# Mutating a minibinder against the LytTR-type domain of RcoM 1

The target is the HTH LytTR-type domain of RcoM 1, a heme-containing, CO-sensing transcriptional regulator from Paraburkholderia xenovorans.

Target sequence: IPVYRKNRVILLDLKDIVRFQGDGHYTTIVTRDDRYLSNLSLADLELRLDSSIYLRVHRSHIVSLQYAVELVKLDESVNLVMDDAEQTQVPVSRSRTAQLKELLGV

Starting 70-residue minibinder: SHMIKEMIKALKEFKEIAKKIDKKLPIMVQDAIDLLEEVLPEGKPMTKEQREEFEDYIADIAEYYIRLLQ

In silico complex, binder last:
Amino acid sequence: IPVYRKNRVILLDLKDIVRFQGDGHYTTIVTRDDRYLSNLSLADLELRLDSSIYLRVHRSHIVSLQYAVELVKLDESVNLVMDDAEQTQVPVSRSRTAQLKELLGV
Amino acid sequence: SHMIKEMIKALKEFKEIAKKIDKKLPIMVQDAIDLLEEVLPEGKPMTKEQREEFEDYIADIAEYYIRLLQ
């Protein structure tokens, strides 16, 4: 997947990507070591990525299931802890929780 | 509110039409639906930021849909 950093186009290996986070028309691609900017929207990425490996969990987030660490149950919602440097808690939309749980085997 | 529920209903109906047209369009419509479903339980009017985000989704949907018709 091409990403832009300064005056370069970097071809990231999908297996290194922990998650994608959308902000308007830009997407931040987060690996364990770094963050990269992409012009692809999350909608574009959702179509291109293998949904058995990378799941759209929220309108602002796609996650790699290989890097999912822990589900945190809240009153009416669920957060997913990711194995990035910050151990980010990603919100999971109510409509997407069932599919996430099924894929995780929980 | 009643208006948010009606907008969700209309978008879900459009999503079914969108599925027959294109692979990306229903995904874009679902993002707008997800925002409204997040707002609905709050019982409050949308904030300025929520309205702007929703309007951006709608504008992107409309622009993309118009391009598909050309």

Every structure and binding outcome here comes from computation, and nothing has been measured.

The site combines a helical patch on the target (Ala43, Asp44, Glu46 and Leu47) with several arginines. Binder helix 2 meets the patch through Lys24 and Ile27, while its Asp31, Asp34 and Glu38 form salt bridges with target Arg56, Arg96 and Arg59, respectively. Binder Leu35, with Glu53 and Tyr57 of helix 3, also surrounds Arg59.

Each step mutates the current lead, which is initially the starting design.

## Ile4Val + Asp56Met

How does Ile4Val + Asp56Met look for binding? Unremarkable, with predicted binding about unchanged, so neither mutation is kept.

Binder position 4, in helix 1, has no stable contact with the target either way. In helix 3, Met56 reaches target Gly24 and His25, which the aspartate does not, and binder Asp60 gains a hydrogen bond to His25. Binder Lys24 and Asp31 lose their packing against target Ala43 and Arg59, perhaps offsetting the gain.

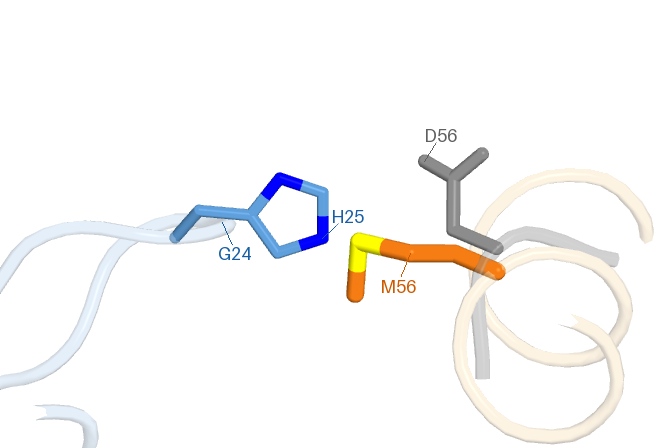
Asp56Met beside target Gly24 and His25, with the old side chain gray, the new one orange and target residues blue. Each close-up shows one of several predicted models, with close polar atoms joined by dashes; the text counts only contacts that most of the models share.

## Leu35Thr

Would Leu35Thr make a stronger or a weaker candidate? Weaker, the prediction suggests, and leucine stays.

Leucine lies against target Arg59, whereas threonine hydrogen-bonds to it. Other contacts appear with target Asp44 and Arg94, but binder Asp31 loses its packing with Arg59. A small polar group may be a poor exchange for leucine's nonpolar surface.

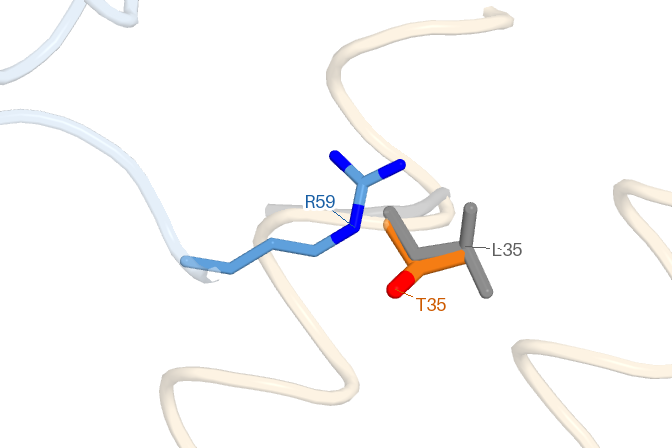
Leu35Thr beside target Arg59.

## Pro41Ala

Is Pro41Ala a gain-of-affinity mutation? No, predicted affinity is essentially unchanged, and the lead stands.

At the end of binder helix 2, proline only grazes target Arg94, while alanine settles against it. Binder Tyr57 also gains a hydrogen bond to target Arg59, but these additions apparently count for little.

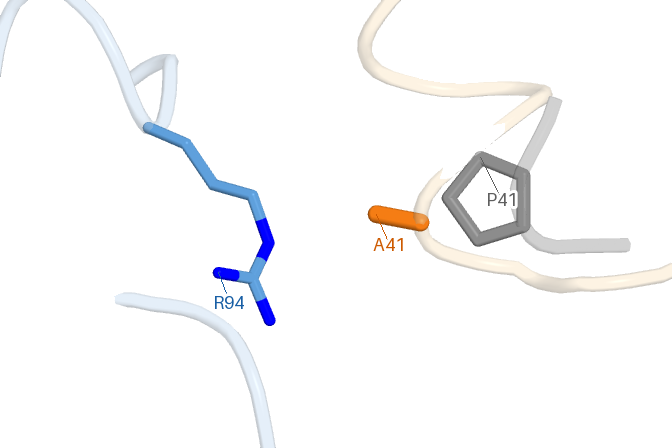
Pro41Ala beside target Arg94.

## Ile4Val

Does Ile4Val alone alter recognition of the target? No, modelled recognition is about the same, and the mutation is set aside.

Neither side chain engages the target. Binder Lys24 adds packing against target Asp44, but that also appears in the previous two steps, so it is unlikely to be specific to valine.

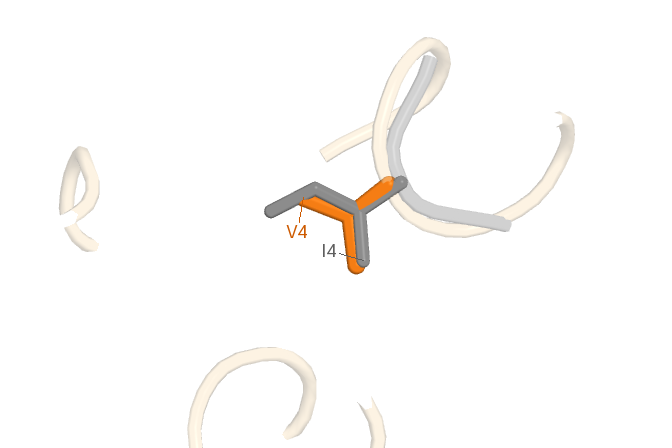
Ile4Val, with no target residue near enough to draw.

## Tyr57Met + Tyr64Arg

How does Tyr57Met + Tyr64Arg stack up against the current lead? Roughly level in predicted binding, so the lead remains.

Both positions lie in binder helix 3. Tyr57 rests against target Arg59, which methionine merely brushes, and position 64 makes no lasting contact before or after. The ring at 57 seems dispensable, at least in this pairing.

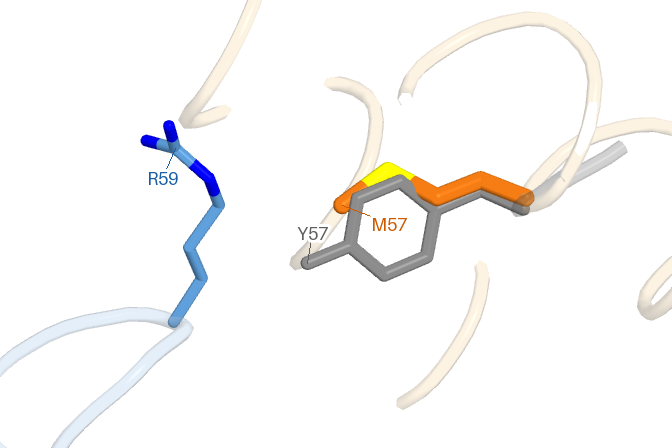
Tyr57Met beside target Arg59.

## Pro41Phe

Is binding gained or reduced with Pro41Phe? Gained, by prediction, and this variant becomes the current lead.

Where proline hardly reaches target Arg94, phenylalanine lies against both Arg94 and Glu76. Since alanine contacts Arg94 without benefit, the advantage plausibly comes from a broad ring that can cover the carbon-rich stems of both charged residues.

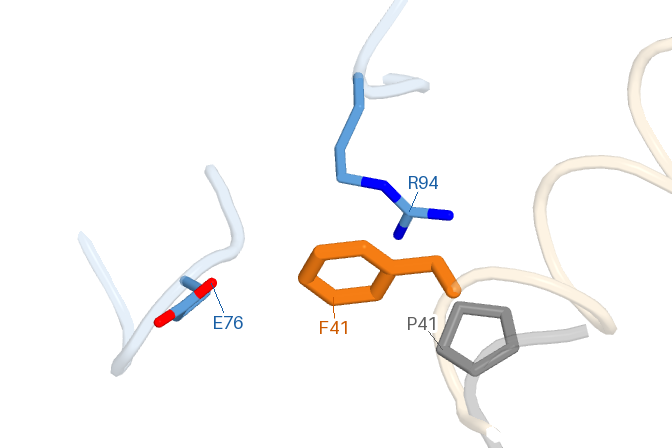
Pro41Phe beside target Glu76 and Arg94.

## Leu35Tyr

What is the outlook for binding with Leu35Tyr? Very poor: predicted binding deteriorates sharply, and the mutation is dropped.

Tyrosine still contacts target Arg59, but that arginine loses its salt bridge with binder Glu38 and its packing with Asp31. Glu38 pairs with target Arg94 instead, and binder Tyr57 hydrogen-bonds to Arg59. The larger ring probably disturbs an arrangement that leucine fits better than either tyrosine or threonine.

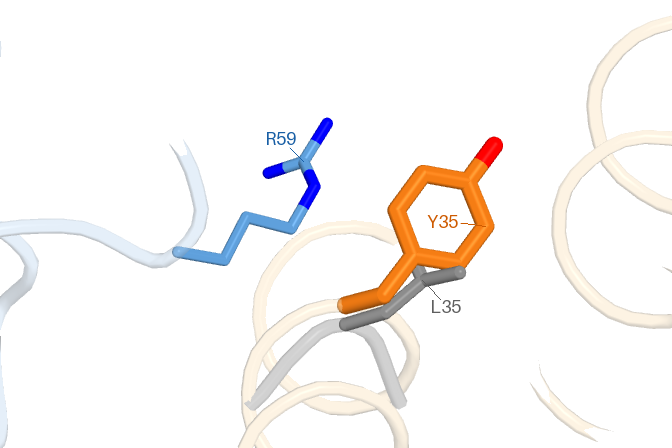
Leu35Tyr beside target Arg59.

## Asp56Met

Would Asp56Met alone make the current lead a stronger or a weaker candidate? Probably weaker in predicted binding, so it is not adopted.

Methionine again lies against target Gly24 and His25, where aspartate has no regular contact, and the rest of the interface is unchanged. The contacts do not explain the apparent loss.

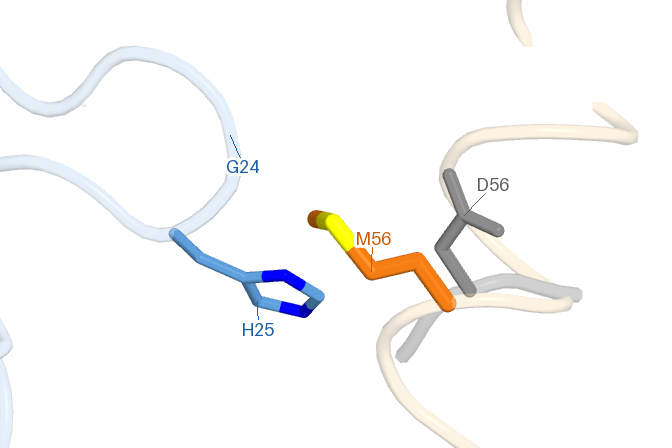
Asp56Met beside target Gly24 and His25.

## Lys23Val

Is Lys23Val a gain-of-affinity mutation? No, it reduces computed affinity, and lysine stays.

In the current lead, Lys23 of helix 2 leans on target Leu47, and valine does the same. With the contact preserved, the cost may lie in the lost charge or in the poorer fit of a beta-branched residue to a helix.

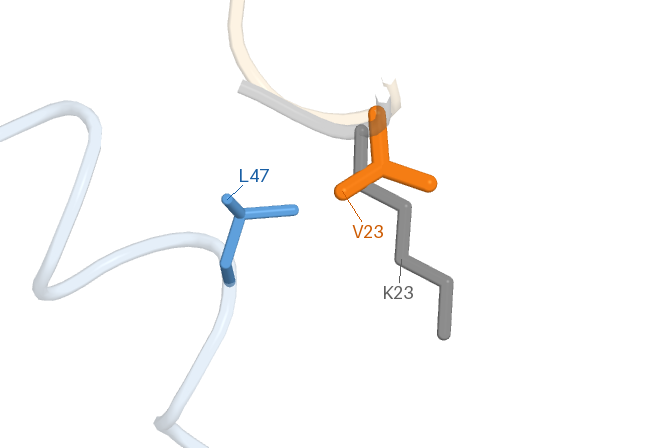
Lys23Val beside target Leu47.

## Ile4Val + Ile21Leu

Does Ile4Val + Ile21Leu alter recognition of the target? Yes, predicted recognition is compromised, and the pair is discarded.

Neither helix 1 position holds a target contact before or after, so any effect is presumably indirect. The earlier neutrality of Ile4Val casts suspicion on Ile21Leu, but that mutation is not tested alone.

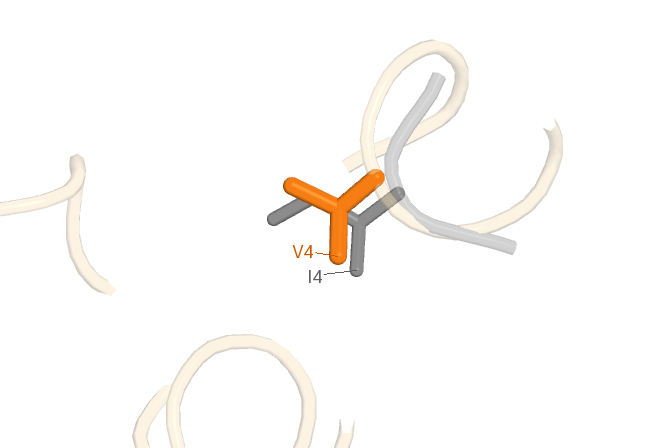
Ile4Val, with no target residue close enough to show.

## Ile4Val + Asp56Met with Phe41 in place

How does Ile4Val + Asp56Met compare with the current lead, which now carries Phe41? It comes out ahead on predicted binding, and both mutations join the lead.

Met56 again adds contact with the target's Gly24 and His25 loop, while Val4 stays off the interface. Binder Ile27 gains packing against target Glu46, and binder Lys23 loses contact with target Leu47.

Asp56Met alone is probably harmful on this same lead, so Val4 appears to matter in combination, for reasons the contacts leave unclear. The pair is also neutral on the starting design, which suggests that its value depends on Phe41.

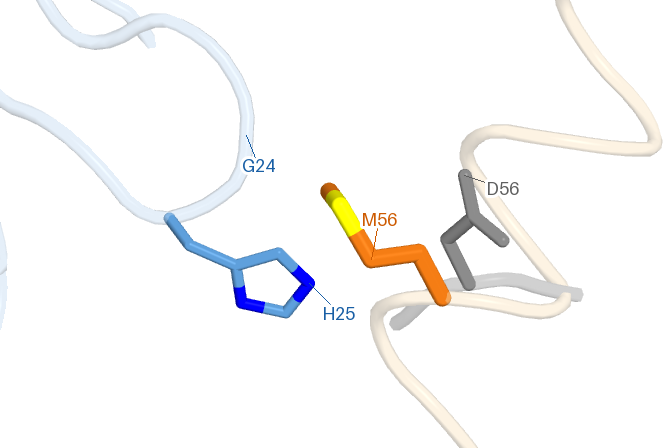
Asp56Met beside target Gly24 and His25.

## Pro26Ala + Ala59Asn

Is binding gained or reduced with Pro26Ala + Ala59Asn? A slight gain is predicted, and both are carried forward.

Binder positions 26 and 59, in helices 2 and 3, have no persistent target contacts in either form, though binder Lys23 returns to target Leu47. Replacing proline restores a backbone amide hydrogen and may steady helix 2, but the two mutations' effects cannot be separated.

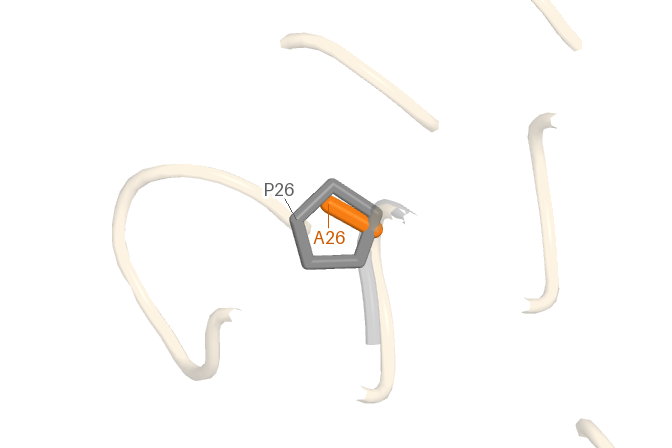
Pro26Ala, with no target residue near enough to draw.

## Phe41Gln

How does Phe41Gln look for binding? Unremarkable, with little change expected, so Phe41 stays.

Glutamine gives up the ring's contact with target Glu76, but still lies against Arg94 and adds a hydrogen bond to it. Binder Glu53 also gains packing with target Arg59. A polar interaction may thus make up for reduced coverage here.

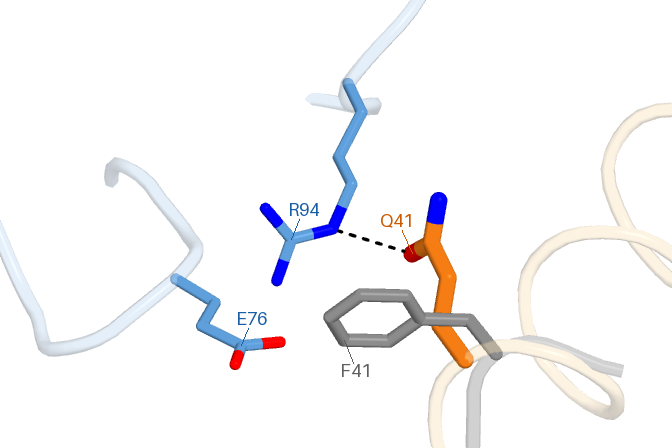
Phe41Gln beside target Glu76 and Arg94.

## Tyr57Asp

Would Tyr57Asp make a stronger or a weaker candidate? Far weaker, according to the prediction, and tyrosine is retained.

Aspartate trades packing against target Arg59 for a salt bridge, and binder Asp31 and Asp34 gain polar contacts. However, binder Lys24, Ile27 and Asp31 lose packing with target Leu47, Glu46 and Arg59, respectively. Methionine is tolerated here alongside Tyr64Arg, so the trouble may be a short, charged side chain that joins an already acidic cluster and shifts the binder.

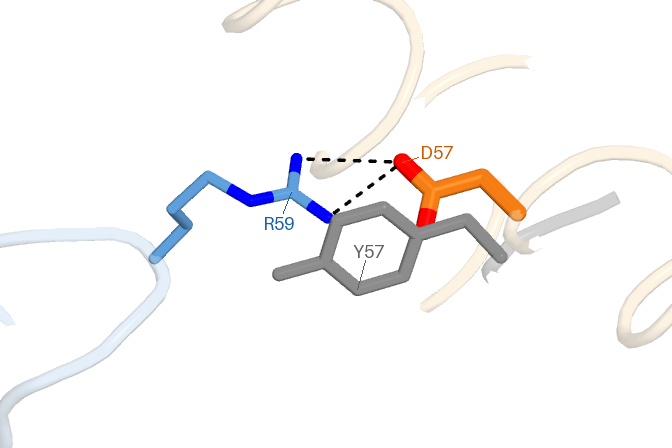
Tyr57Asp beside target Arg59.

## Phe41Arg + Glu53Asp

Does Phe41Arg + Glu53Asp bring a gain in affinity? No, predicted affinity falls steeply, and the lead is unchanged.

In the lead, Phe41 covers target Glu76 and Arg94, and Glu53 forms a salt bridge with target Arg59. The variant cannot be placed reliably on the target, so its contacts are unknown. Arginine might repel Arg94, and aspartate might fall short of Arg59, but neither can be singled out.

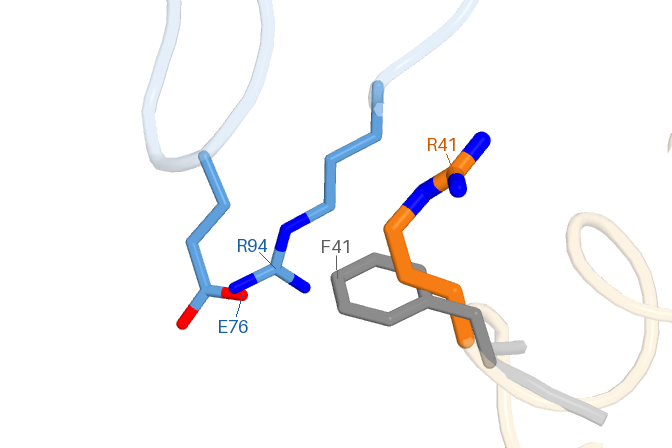
Phe41Arg with target Glu76 and Arg94.

## Met28Trp

Does Met28Trp alter recognition of the target? Yes, modelled recognition is severely compromised, and methionine stays.

Met28, in binder helix 2, only skims target Ala43. With tryptophan, no trustworthy binding arrangement emerges. The bulky ring may crowd the interface or disrupt the binder's own packing.

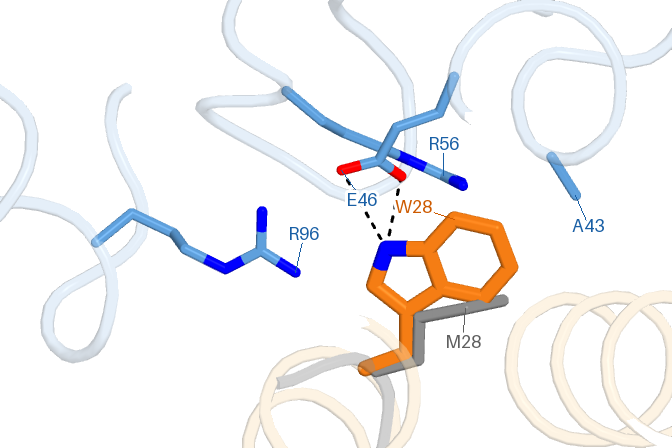
Met28Trp, with the old binder laid onto the new pose, near target Ala43, Glu46, Arg56 and Arg96.

## The resulting design

The best design carries Ile4Val + Pro26Ala + Pro41Phe + Asp56Met + Ala59Asn. Its predicted binding is far better than that of the starting design, and its interface is modelled with confidence.

Final sequence: SHMVKEMIKALKEFKEIAKKIDKKLAIMVQDAIDLLEEVLFEGKPMTKEQREEFEMYINDIAEYYIRLLQ

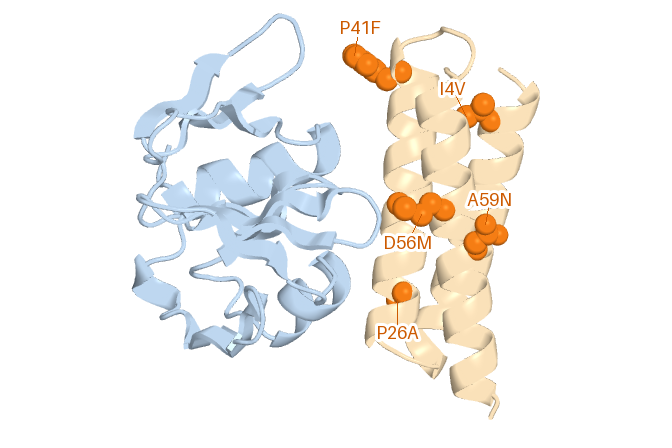
The whole final complex, with the target pale blue, the binder pale orange and side chains that differ from the start as orange spheres.

## What does this target want from a binder?

The predictions favor acidic side chains facing the target's arginines, with nonpolar support beside them. Binder Asp31 pairs with target Arg56, Asp34 with Arg96, and both Glu38 and Glu53 with Arg59. Around Arg59, the preferred binder residues are leucine at 35 and a sizeable uncharged side chain, such as tyrosine, at 57. Binder Lys23, Lys24 and Ile27 cover the patch around target Leu47, with Lys24 also pairing with Asp44.

At the edges, binder position 41 does best with phenylalanine or glutamine against target Arg94. Binder Met56 and Asp60 meet the target's His25 loop, though methionine is favored only alongside Val4 and Phe41.

The predictions argue against threonine or tyrosine at binder position 35, aspartate at 57, valine at 23 and tryptophan at 28, as well as the pairs Phe41Arg + Glu53Asp and Ile4Val + Ile21Leu. Around target Arg59 especially, they favor keeping existing packing over trading it for another hydrogen bond or salt bridge.